# Minibinder mutations against a Nitrospinota sulfatase-modifying factor enzyme-like domain-containing protein

Target sequence: MKIDSGIVWKNLSRYLVSFGLILILNGCLPWITGTEDEMVLVPEGSFVMGYNIENDAEWGDTDEEPVHEVFLKPYYIDRYEVNASDFSDFLNKYPDKASRYFQTGSGVTIEKVDNVFHPRPGLEDYPANRVSWYGADEYCRSINKRLPTEAEWEKAARGTDSRVFPWGDDFPTNERVTFRRKFVKLGFKAMEPVHSMPEGRSPYGAHHMAGNVWEWVADWYEDGYYEETPFANPEGPDSGISKVLRGGNWYYKAYYMRTTYRFNERPEVFKIWQGFRCAAGHRAS

Starting binder sequence: MSEEVKKAIEKLKKIRDKDFKDELKEILKYEKIFKRPQPEVTFKQAKKDYEEYFKEFIKESYPEKYEEILEEAKKEFEAFLKELTPSYKGLEK

This is the structural model for those sequences.
Amino acid sequence: MKIDSGIVWKNLSRYLVSFGLILILNGCLPWITGTEDEMVLVPEGSFVMGYNIENDAEWGDTDEEPVHEVFLKPYYIDRYEVNASDFSDFLNKYPDKASRYFQTGSGVTIEKVDNVFHPRPGLEDYPANRVSWYGADEYCRSINKRLPTEAEWEKAARGTDSRVFPWGDDFPTNERVTFRRKFVKLGFKAMEPVHSMPEGRSPYGAHHMAGNVWEWVADWYEDGYYEETPFANPEGPDSGISKVLRGGNWYYKAYYMRTTYRFNERPEVFKIWQGFRCAAGHRAS
Amino acid sequence: MSEEVKKAIEKLKKIRDKDFKDELKEILKYEKIFKRPQPEVTFKQAKKDYEEYFKEFIKESYPEKYEEILEEAKKEFEAFLKELTPSYKGLEK
Repeated sequence: MKIDSGIVWKNLSRYLVSFGLILILNGCLPWITGTEDEMVLVPEGSFVMGYNIENDAEWGDTDEEPVHEVFLKPYYIDRYEVNASDFSDFLNKYPDKASRYFQTGSGVTIEKVDNVFHPRPGLEDYPANRVSWYGADEYCRSINKRLPTEAEWEKAARGTDSRVFPWGDDFPTNERVTFRRKFVKLGFKAMEPVHSMPEGRSPYGAHHMAGNVWEWVADWYEDGYYEETPFANPEGPDSGISKVLRGGNWYYKAYYMRTTYRFNERPEVFKIWQGFRCAAGHRAS
Repeated sequence: MSEEVKKAIEKLKKIRDKDFKDELKEILKYEKIFKRPQPEVTFKQAKKDYEEYFKEFIKESYPEKYEEILEEAKKEFEAFLKELTPSYKGLEK
């Protein structure tokens, strides 16, 4: 759930208090329930996680096995990937740490001019990219959210019917997903605004849960982890070398747009195709 | 036809083979694996996506000869589509 003095989003009328004050409490402010425009509710319940490659070894990887049932408490996940405008504001609040969170460069939606970060003109609603896991994690924490777990990310993308892609089982098209743009020279020219492409929405209404940018999740990556996943609210291994990335990006083929595809990268590494979205539970208020 | 136009068409033919043709193979492979025939619109969107790409490529790489290269690219792509196997003929429906 929500609350901060810097508030959720730019809506001052929903502004309020510090950490965990009870009373007020009570009435938890509207932004705590997750505004329907900015976050989606993923209801409590189980879903099937992973992919059974017995169907065809060419359309699944062993780190997606075994398929297993996961139970999740209800949670909110961002409807949209974090955009360049919001991430720029965050970088400017923490200039001494910005080099750990983000790296400027060719193809990146955020630039630094006169020591101030801001979106490149016209890219305000494009994904923040070239973000490290640390930048993503700290951003979400700074607004009283968190990174989703891998299981939370997958349920938000897949729902409970084991669909291949967030929109269902129809093969990807560029009206649904930003993919197969490997011949575009600059990364931001290959991306789309985070609010775009409603035809590619997940069953809960989240956009771009396939394509656009890879999305960091909270979990450490381990290729054999699904053999030992707890049934309820799994959070991944206790330690590791790399963090999980999900969803694919603009560069890759349809294979990587599958709801079950797992990728990973070391948390400190900056790549132009790495972005994220946040999550919140009603207990995170 | 100038050498610049010929170069542009050769680059587009390489992209077509590595991207568009590969995508058609992926759609057909997906149909087989998941036993799910894809609607005709899926193939038409793949064609449309590639056509938007080569327009953008020509505009950015060869702006001074955009119209000439675009016209040749359309002719080349049309000829390519006519030579595809019957499994790809739905692209014209």

No binding measurements entered this account; every structure and effect is a prediction.

## R36M

Binder loop residue R36 lay against target D169 and formed a salt bridge with it. According to the prediction, R36M made the binder far worse at holding the target than the starting sequence. The mutant could not be placed reliably. Methionine is long but uncharged, so the lost pairing with aspartate was a likely cause.

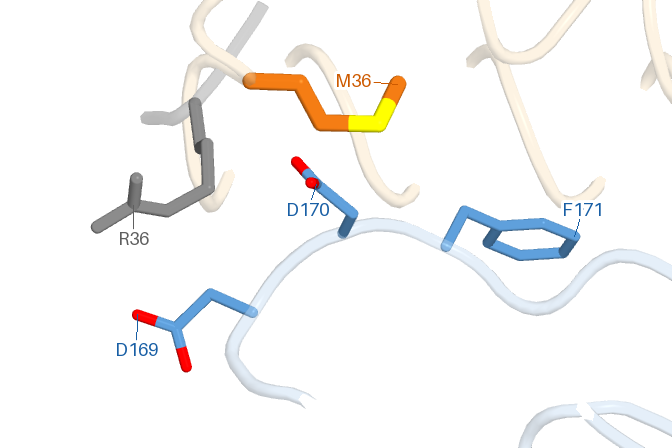
R36M near target D169, D170 and F171, with the old side chain gray, the new one orange and target residues blue. These views use one predicted model apiece and draw its polar contacts as dashes; the text counts only contacts that most of the models share.

## E23D/Q45I

Binder E23, in helix 1, formed a salt bridge with target R180, while Q45, in helix 2, rested on target T173 and E175. Modeling suggested that E23D/Q45I greatly loosened binding relative to the parent sequence. No dependable complex emerged. Aspartate might have fallen short of the arginine, or isoleucine might have suited its polar neighbors poorly.

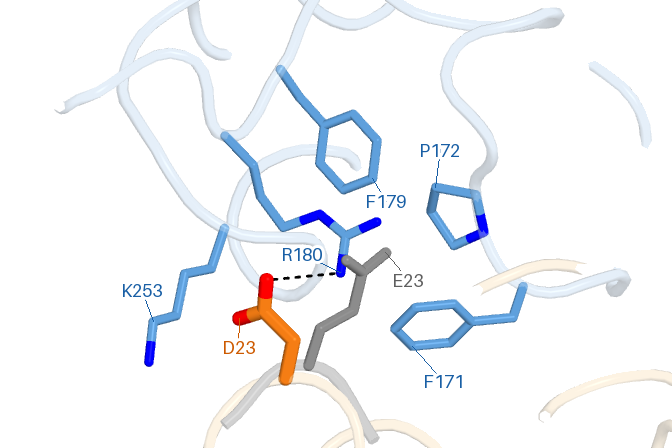
E23D beside target F171, R180 and K253.

## I33R/Q38K

Binder I33, in helix 1, touched target D56 and W59. Loop residue Q38 contacted target D170 and F171, hydrogen-bonding to the latter's backbone. The predicted effect of I33R/Q38K was strongly unfavorable for binding, and the binder's position became uncertain. Losing either the hydrophobic contact with tryptophan or the glutamine's hydrogen bond could have been responsible.

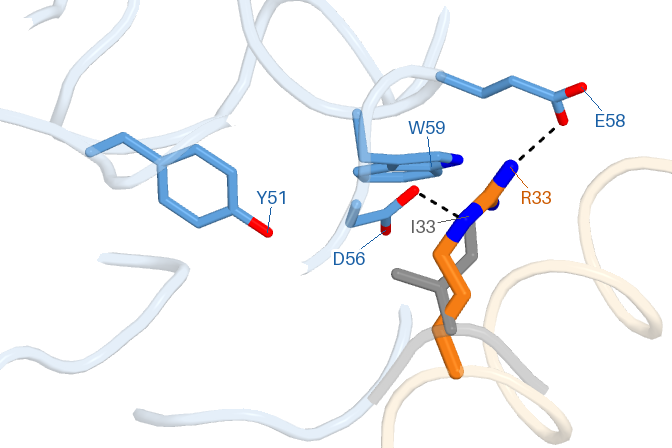
I33R near target D56, E58 and W59.

## D19E/Y53R

Binder D19, in helix 1, held target R180 through a salt bridge and a backbone hydrogen bond. It also touched target F183, as did Y53 from binder helix 2. With D19E/Y53R, engagement was expected to be severely impaired. The model settled on no clear arrangement. A longer acid might have misaligned the R180 pairing, or arginine might have replaced the aromatic ring poorly.

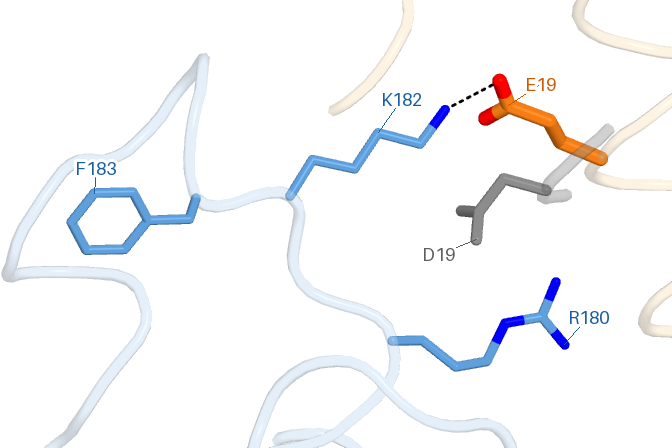
D19E beside target R180, K182 and F183.

## Y53W

This mutation enlarged the binder ring that rested on target F183. According to the prediction, Y53W made the binder worse at holding the target than the parent sequence. Tryptophan still touched F183, but binder K29 no longer packed against target E58. The larger ring gained no new partner and may have shifted the binder.

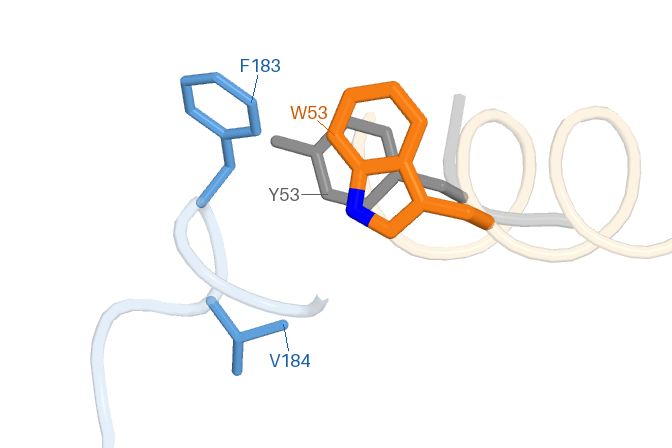
Y53W next to target F183 and V184.

## Q45N

Q45N shortened the binder side chain lying on target T173 and E175 while keeping its amide. Modeling indicated much looser binding, with no trustworthy placement of the mutant. Glutamine's reach therefore seemed to matter, and polarity alone appeared insufficient.

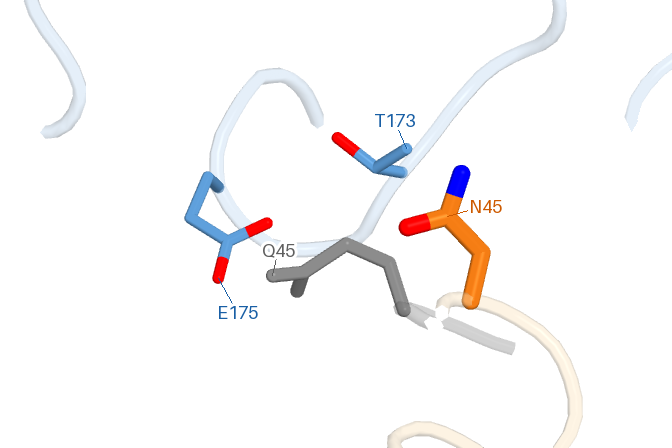
Q45N beside target T173 and E175.

## E26S/F34R

Binder E26, in helix 1, contacted target F171 and K253, and loop residue F34 sat against target W59 and V164. The predicted effect of E26S/F34R was favorable for binding, and this mutant became the parent sequence.

S26 retained only the F171 contact, whereas R34 left the hydrophobic patch for a salt bridge with target D170. Binder D49 and Y50 gained contacts with target T173 and R180, respectively. Binder D22 lost its bridge to R180, R36 its packing on target D169, and Q38 its hydrogen bond to F171. The new charge pair plausibly helped, although this mutant alone could not separate the two mutations.

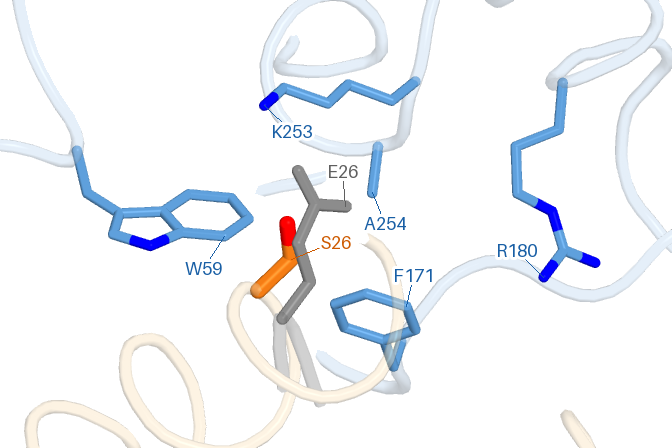
E26S among target W59, F171, R180, K253 and A254.

## D22V/Y30F

In helix 1, binder D22 formed a salt bridge with target K253. Binder Y30 nestled among target W59, V164, F165, D169 and F171 and hydrogen-bonded to the D169 backbone. With D22V/Y30F, engagement was expected to fall far below that of the parent sequence. No credible binding mode was found. Valine removed a charge and phenylalanine a hydroxyl, and either loss could have mattered.

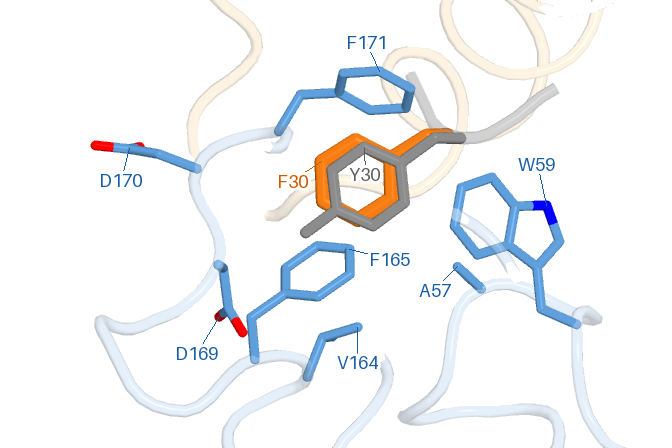
Y30F amid target W59, V164, F165, D169 and F171.

## K48R/Y53F

In helix 2, binder K48 formed a salt bridge with target E175, and Y53 touched target F183 and V184. According to the prediction, K48R/Y53F left the binder about as good at holding the target, and the parent sequence was kept. R48 found no consistent partner, while F53 stayed on F183. Neither the lysine's bridge nor the tyrosine's hydroxyl seemed essential, unless the mutations offset each other.

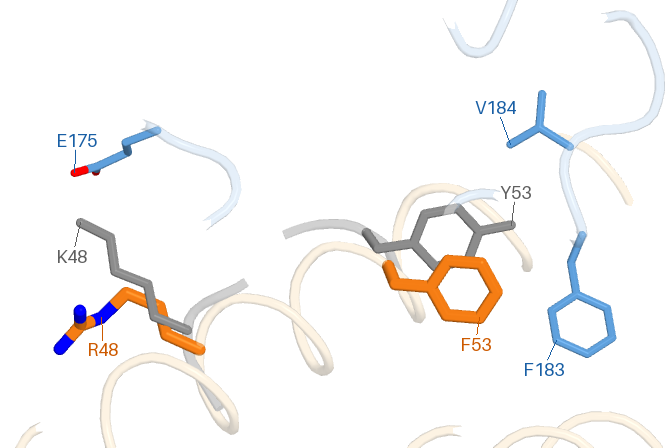
K48R/Y53F with target E175, F183 and V184.

## K29F

Binder K29, in helix 1, lay against target E58 in a salt bridge. The modeled complex suggested that K29F loosened binding. The binder adopted a different pose, with F29 against target Y51, W59, V164, Y255 and R258. The ring may have favored this largely aromatic patch at the expense of the original fit.

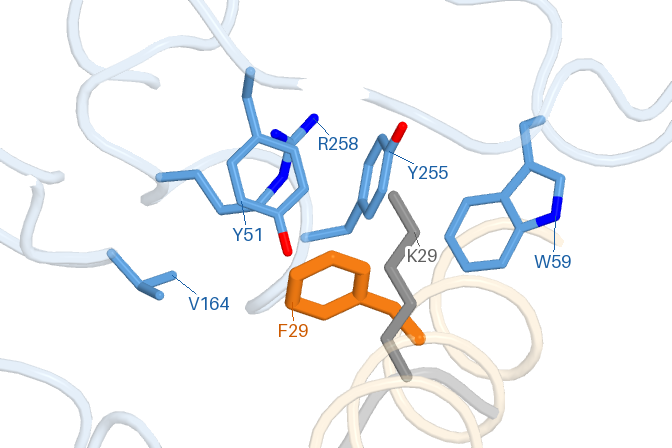
K29F with target Y51, W59, V164, Y255 and R258, the old binder laid onto the new pose.

## Y30K

This mutation replaced the binder tyrosine that packed among target W59, V164, F165, D169 and F171 and bonded to the D169 backbone. Its predicted effect was highly unfavorable for binding, and the docking became unreliable. A flexible, charged lysine probably could not stand in for a ring in this mostly hydrophobic pocket.

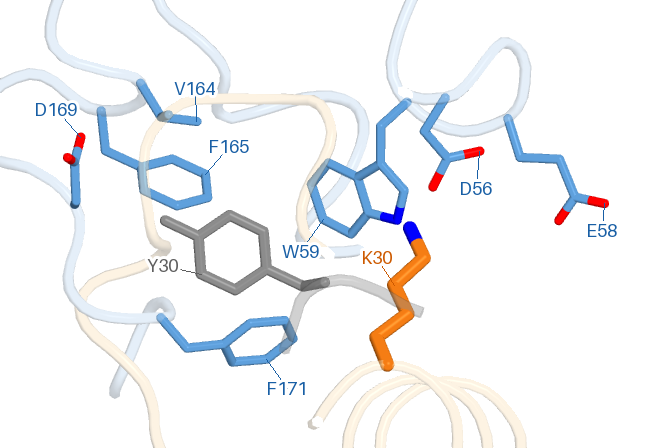
Y30K laid onto the earlier design's pose, near target W59, V164, F165, D169 and F171.

## S26E

Binder S26 touched only target F171, and S26E restored the starting residue. Engagement was expected to be enhanced, and this mutant became the parent sequence.

E26 packed against target F171, K253 and A254, formed a salt bridge with R180, and hydrogen-bonded to the backbones of A254 and Y255. Binder D22 regained its bridge to R180. Binder E23 and K29 lost their bridges to target R180 and E58, and Y50 left R180. Glutamate's length and charge probably let it reach partners that serine could not, suggesting that the earlier gain had come from F34R.

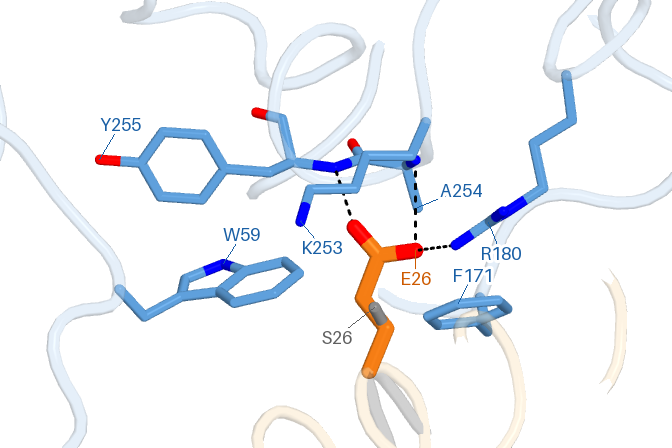
S26E among target F171, R180, K253, A254 and Y255.

## K29R/Y53E

Binder K29 now only grazed target E58, and Y53 only brushed target F183. According to the prediction, K29R/Y53E made the binder far worse at holding the target.

R29 formed a salt bridge with E58, and E53 packed on F183. Binder R34 switched from target D170 to D169, and Q38 from D170 to the F171 backbone. Binder E23 left F171 and regained its bridge to target R180. These contacts did not clearly explain so large a drop, though an acid beside F183 or the loss of the D170 pairings might have contributed.

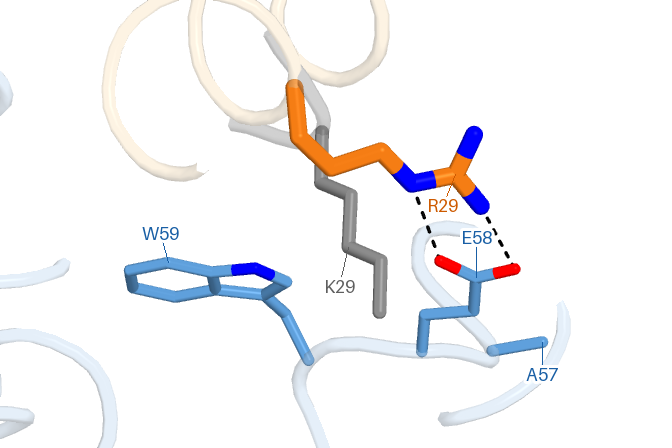
K29R near target A57, E58 and W59.

## D22E/Q45E

Binder D22 formed a salt bridge with target R180, and Q45 rested on target T173. Modeling suggested that D22E/Q45E loosened binding sharply and left the complex poorly defined. The longer acid at 22 might have disturbed the R180 pairing, or the new charge at 45 might have been repelled by target E175.

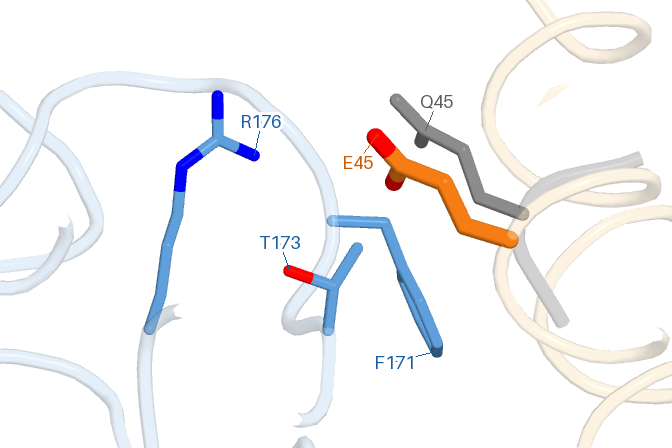
Q45E laid onto the earlier design's pose, near target F171, T173 and R176.

## The resulting design

The best design came from the S26E mutant: MSEEVKKAIEKLKKIRDKDFKDELKEILKYEKIRKRPQPEVTFKQAKKDYEEYFKEFIKESYPEKYEEILEEAKKEFEAFLKELTPSYKGLEK

It differed from the start only by F34R, yet was predicted to bind far better, with a confidently modeled interface.

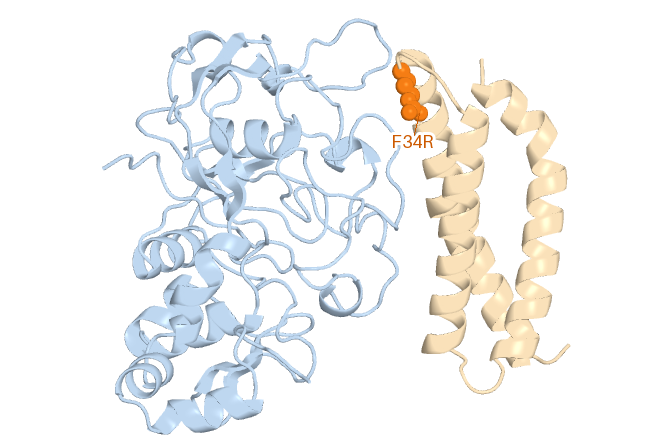
The whole final complex, with the target pale blue, the binder pale orange and the F34R side chain as orange spheres.

## What the predictions favored

The predictions favored acids at binder positions 19, 22 and 26 around target R180, with glutamate at 26 reaching the target's A254 and Y255 backbone. They favored tyrosine at 30 in the target's W59/V164/F165/F171 pocket, arginine at 34 facing target D170, and glutamine at 45 on target T173. Binder I15, I27 and I33 supplied hydrophobic contacts with target F183, F171 and W59, respectively, although their individual contributions were not isolated.

Single mutations argued against lysine at 30, serine at 26, asparagine at 45, phenylalanine at 29 and tryptophan at 53. Methionine at 36 was also disfavored, though it was tried only before F34R. Changing acid length at 19, 22 or 23, or placing a charge at 53, looked risky but was only tested in pairs.